# Substitutions in a nanobody against a Bacillota Smr domain-containing protein

The target is an Smr domain-containing protein from Bacillota: MKAKTCSICGNDIPERSTRCRYCSSSQPLGARSPVRRKYIYTVNLEVGFPSVVEGLTKLETELLRAEHSGVHLIRVIHGWGSGGVGGKLKEACRVFLRQKVAARQIKSYLPGEDYSRESPAGRRLINRYPKLRGSERSDRYNQGITFVEL

The starting nanobody, numbered sequentially like the target: QVQLQESGGGLVQAGGSLRLSCAASGRTFSLQSMGWFRQAPGKEREFVAAIHLIVGETYDADSVKGRFAISRDNAKNTVYLQMNSLKPEDTAVYYCAAQVRFAPEFREEDVDYWGQGTQVTVSS

All structures and effects on binding are computed predictions, not measurements.

## V111I

Binder V111, in CDR3, has no steady contact with the target. With V111I, predicted affinity stays about level with that of the template, the best design so far and here the starting sequence. Isoleucine makes no lasting contact either, and the template is kept.

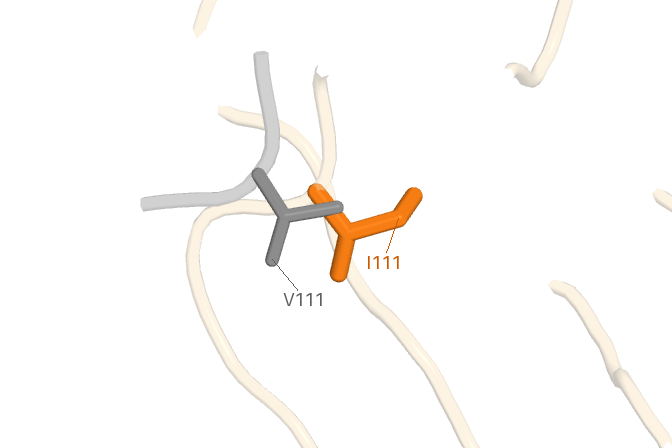
V111I, with no target residue near enough to draw; close-ups show old side chains in gray, new ones in orange and target residues in blue. The close-ups each come from a single predicted structure, whose polar contacts are dashed; the text follows the consensus of the predictions, so the two can differ.

## R27Y/I54L/F102L

Binder R27 (CDR1) hydrogen-bonds to the backbone of target A103. Binder I54 (CDR2) lies against target L56, A92, V95, F96 and Q99, and binder F102 (CDR3) against target V53, L56, T57 and E60. This candidate's predicted affinity decreases. It has no reliable pose, and the loss cannot be assigned to one substitution.

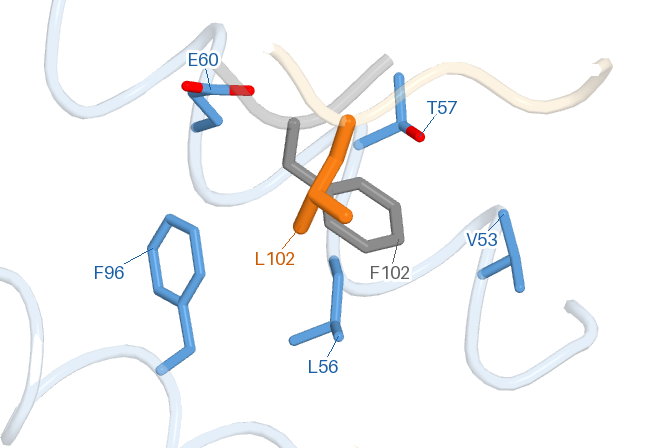
F102L with target V53, L56, T57, E60 and F96.

## I54W

Binder I54 occupies the largely hydrophobic helical patch around target L56, V95 and F96. Carrying I54W, the binder is predicted to bind less well than the template. Its placement becomes uncertain; plausibly, the indole is too bulky for a site that accommodates isoleucine.

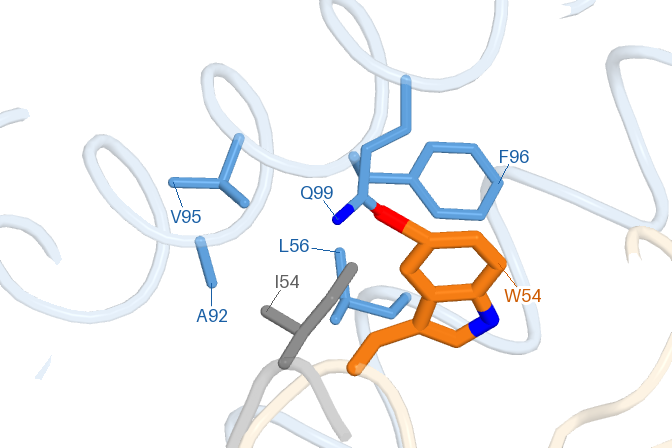
I54W with target L56, A92, V95, F96 and Q99.

## F29E/V111I/D112N

Binder F29, in CDR1, rests on target A102 and A103, while binder V111 and D112 in CDR3 make no steady contact. Relative to the template, these substitutions make a better predicted binder, which becomes the new template.

E29 touches the same alanines, so that contact needs no aromatic ring. I111 and N112 remain unengaged. V111I alone had little effect, but the contacts do not reveal the source of the gain.

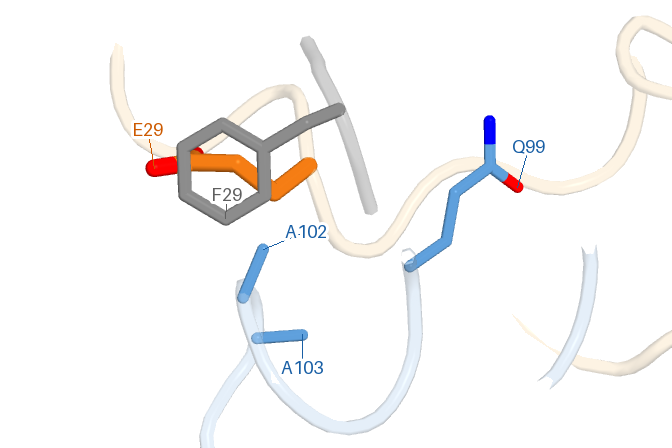
F29E with target Q99, A102 and A103.

## S30T

Binder S30, in CDR1, grazes target A103 and Q105. For S30T, predicted affinity improves over the template, and the substitution is carried forward. Threonine keeps both light contacts and also brushes target Q99. Its extra methyl group may fill a little space or steady the loop.

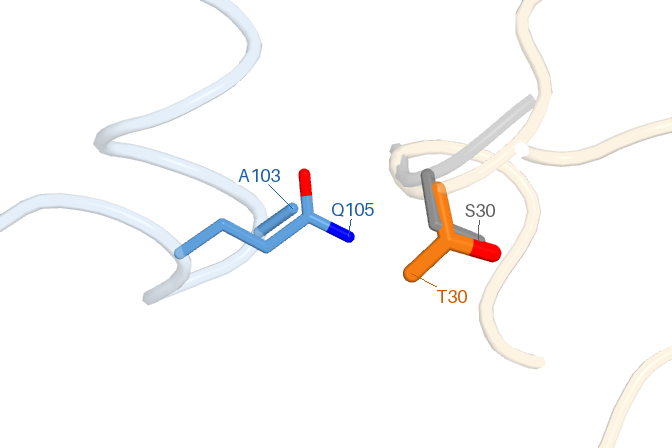
S30T with target A103 and Q105.

## T30I

Binder T30 lightly touches target Q99, A103 and Q105. The T30I variant's predicted affinity increases, making it the template. Isoleucine only skims A103 and Q105, so added contacts do not explain the gain. The hydroxyl appears dispensable, and a more hydrophobic β-branched side chain may suit the alanine's surroundings.

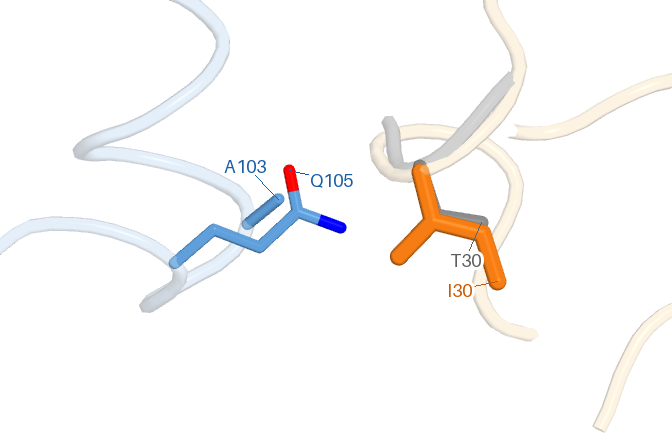
T30I with target A103 and Q105.

## L31I/S33Y/E105T

The backbone of binder L31, in CDR1, hydrogen-bonds to target Q99; binder S33 (CDR1) and E105 (CDR3) have no steady partners. With these substitutions, modelled binding is severely impaired relative to the template. No dependable pose emerges. Branching at 31 or bulk at 33 might distort CDR1, but neither is tested alone.

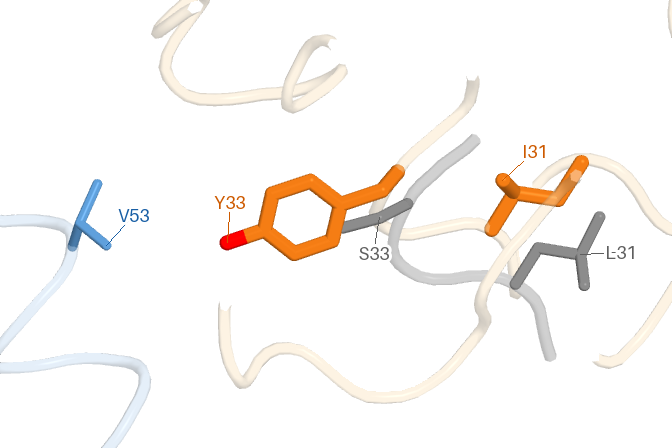
L31I and S33Y with target V53.

## I30Y

Binder I30 sits at the edge of target A103 and Q105. Against the template, I30Y makes a far poorer predicted binder. Tyrosine presses on A103, while binder R27 loses its hydrogen bond to that residue's backbone. The ring probably exceeds the available room and displaces the loop.

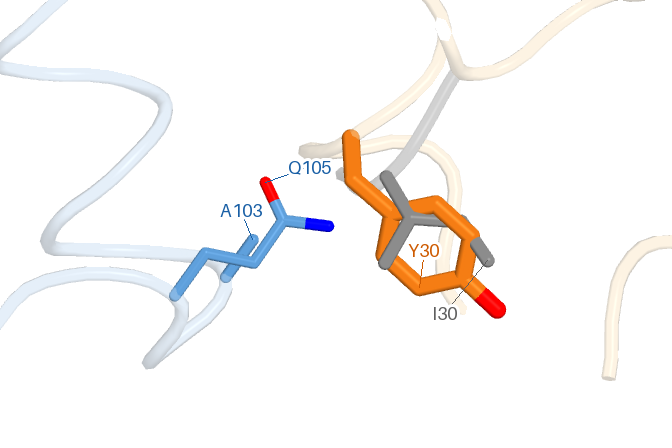
I30Y with target A103 and Q105.

## Q32S/H52N

Binder Q32 (CDR1) lies against target F96 and hydrogen-bonds to target Q99, and binder H52 (CDR2) contacts target V53. Predicted affinity improves for this pair, which enters the template.

S32 only grazes Q99, and N52 has no steady contact. Elsewhere, binder R27 moves its hydrogen bond from the backbone of target A103 to that of A102. Binder E29 gives up target A103 and a backbone bond to Q99 but rests on A102, while the backbone of binder I30 now bonds to Q99. Smaller side chains may let CDR1 settle more favorably, although their separate contributions are unknown.

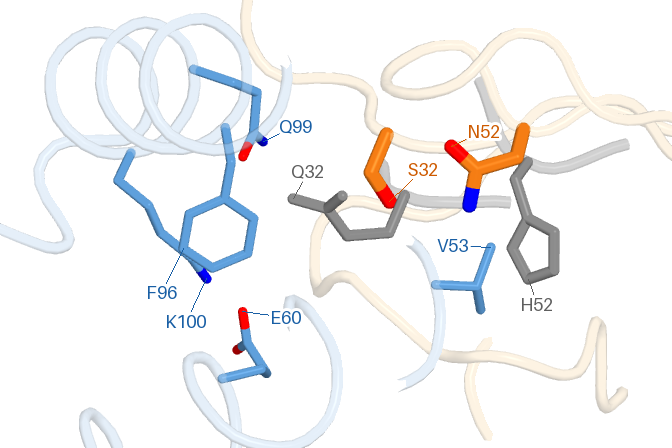
Q32S and H52N with target V53, E60, F96, Q99 and K100.

## R27F/L31Q/P104I

Binder R27 bonds to the backbone of target A102, near the like-charged target R104. Binder L31 brushes target Q99, and binder P104 (CDR3) rests on target T57. This variant's predicted affinity falls sharply, and its pose is unresolved. Losing arginine's hydrogen bond, leucine's hydrophobicity or proline's rigidity could each contribute.

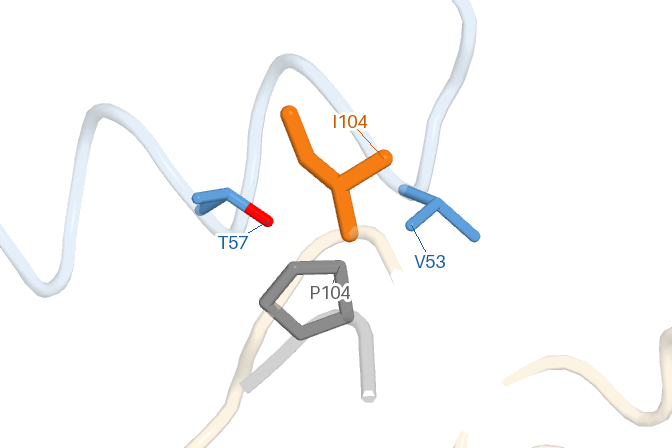
P104I with target V53 and T57.

## E57D

Binder E57, in CDR2, has only a glancing contact with target V53. Carrying E57D, the binder is predicted to bind more weakly than the template. Aspartate keeps that contact, but binder R101 in CDR3 loses its salt bridge to target E67, its packing against Q105 and its proximity to the like-charged K100. The effect seems indirect, and the local contacts do not explain it.

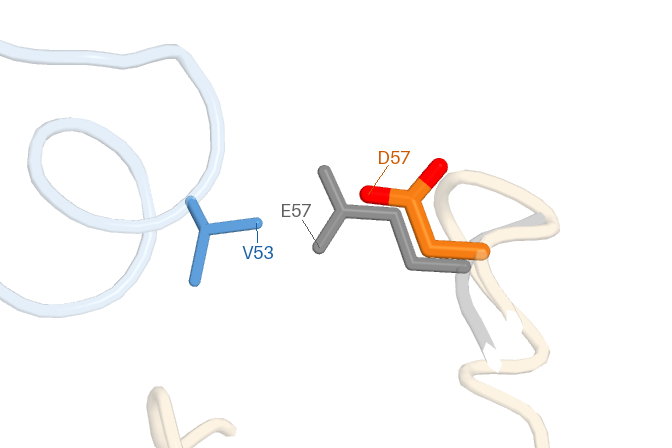
E57D with target V53.

## V100Y

Binder V100, in CDR3, hydrogen-bonds through its backbone to target Q99. Relative to the template, V100Y is expected to be a much poorer binder. Tyrosine loses that bond and merely brushes target Q105. Binder I30, I54 and R101 also lose their links to target Q99, V95 and E60, respectively. The large ring probably disturbs the seating of all three loops.

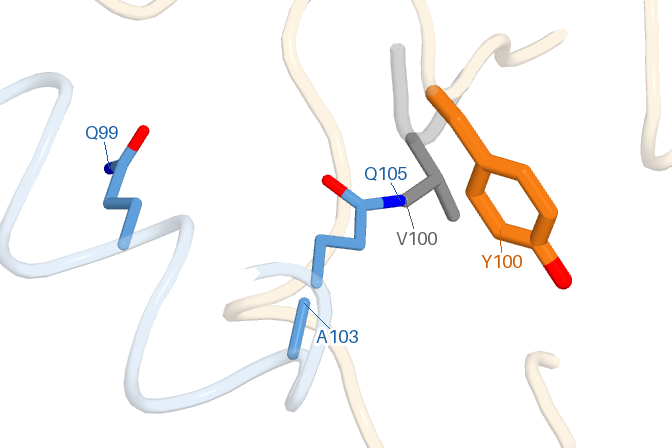
V100Y with target Q99, A103 and Q105.

## R27W

Binder R27 donates a hydrogen bond to the backbone of target A102 and lies close to target R104. With R27W, predicted affinity drops below the template's. Tryptophan lies against R104 but makes no bond to A102. That bond apparently matters more than relief from the neighboring positive charge.

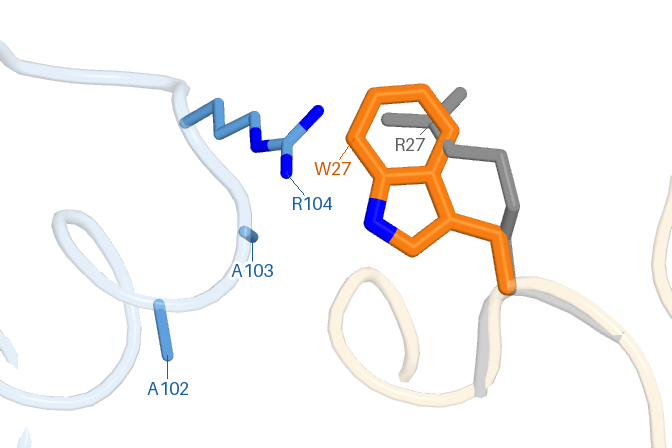
R27W with target A102, A103 and R104, the old binder superimposed on the new pose.

## E29Q

Binder E29 rests against target A102. The E29Q variant's predicted affinity is roughly maintained, and the template stays unchanged. Glutamine, similar in size but neutral, makes the same contact, suggesting that the negative charge contributes little.

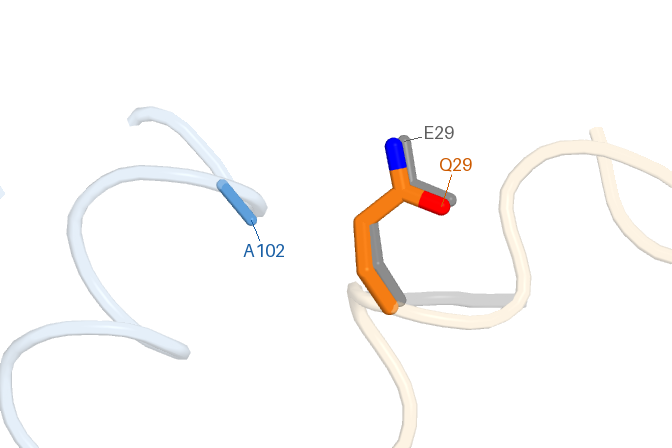
E29Q with target A102.

## F102L

Binder F102 spans target V53, L56, T57, E60 and F96. Carrying F102L alone, the binder is greatly impaired in predicted binding compared with the template.

Leucine keeps most of these neighbors and forms a backbone bond to E60, but loses V53. Binder I54 gains target L56, binder R27 and E29 shift toward target A103, and binder I30 loses its bond to target Q99. The broad phenyl ring probably fills this site and positions the binder in a way leucine cannot.

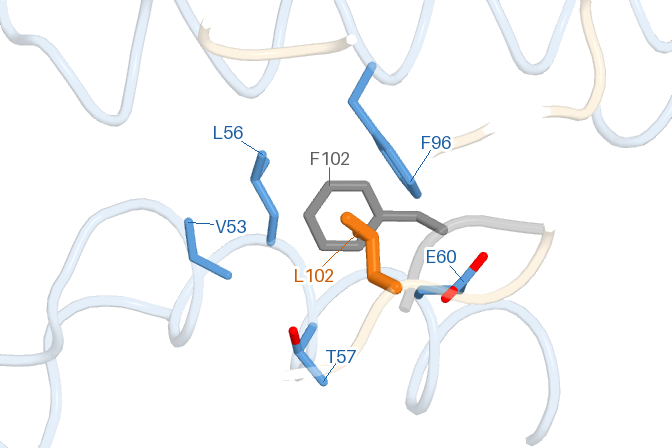
F102L with target V53, L56, T57, E60 and F96.

## E29T/I54Y/V100Y

Binder E29 contacts target A102, binder I54 lies against target V95, F96 and Q99, and the backbone of binder V100 bonds to Q99. Together, these substitutions make a far poorer predicted binder than the template, with no trustworthy pose. V100Y alone was very damaging and could account for this; the other two cannot be judged separately.

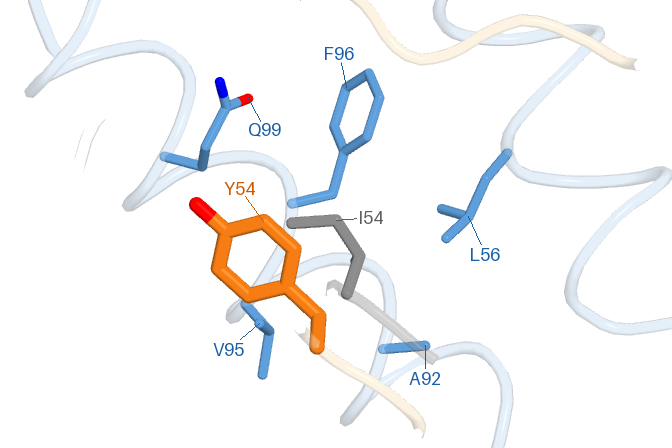
I54Y with target L56, A92, V95, F96 and Q99, the variant superimposed on the earlier design's pose.

## R27D/I30L/Y59L

Binder R27 bonds to the backbone of target A102. Binder I30 touches target A103 and bonds through its backbone to Q99, while binder Y59 (CDR2) grazes target V53. Predicted affinity for this candidate is greatly diminished versus the template.

D27 and L59 make no steady contacts, and L30 keeps A103 but loses Q99. Binder E29 gains target A103, but binder I54, V100 and R101 lose their links to target V95, Q99 and E60, respectively. Aspartate cannot donate arginine's hydrogen bond, which may be one cause among several.

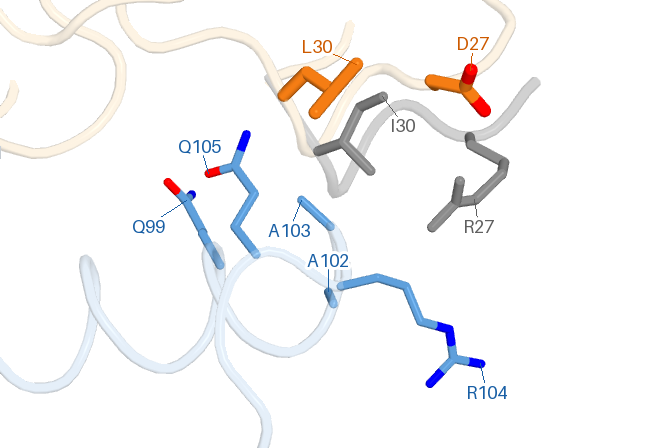
R27D and I30L with target Q99, A102, A103, R104 and Q105.

## The resulting design

The best design carries F29E/S30I/Q32S/H52N/V111I/D112N. It is predicted to bind far better than the starting nanobody, with moderate confidence in the modelled interface.

Its sequence: QVQLQESGGGLVQAGGSLRLSCAASGRTEILSSMGWFRQAPGKEREFVAAINLIVGETYDADSVKGRFAISRDNAKNTVYLQMNSLKPEDTAVYYCAAQVRFAPEFREEDINYWGQGTQVTVSS

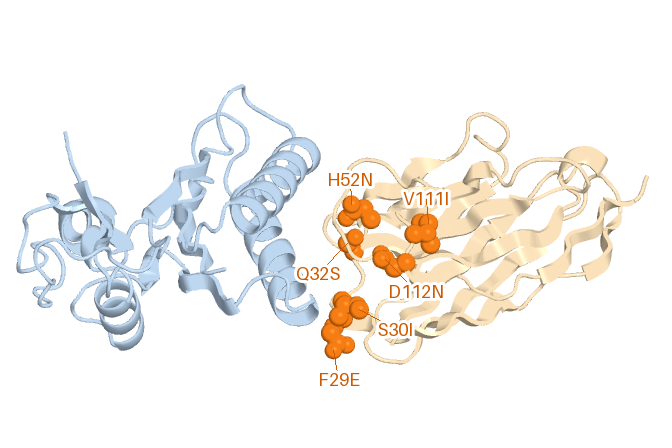
The final complex, with the target in pale blue, the binder in pale orange and side chains that differ from the start as orange spheres.

## What this target wants from a binder

The predictions favor hydrophobic side chains fitted to the target's helices: phenylalanine at binder position 102, covering target V53, L56, T57, E60 and F96, and isoleucine at binder 54, against target V95, F96 and Q99. Binder P104 rests on target T57 and binder R101 forms salt bridges with target E60 and E67, though neither is substituted alone.

Target Q99 bonds to the backbone at binder positions 30 and 100, where isoleucine and valine fare best among the residues tried. Arginine is favored at binder 27, donating a hydrogen bond to the backbone of target A102. Binder 29 accepts glutamate or glutamine, and serine at 32 with asparagine at 52 is favored as a pair.

The predictions argue against tyrosine at binder 30 or 100, tryptophan at 27 or 54, leucine at 102 and aspartate at 57. Extra bulk near the interface is best avoided when it costs the hydrogen bonds that appear to hold the loops against the target.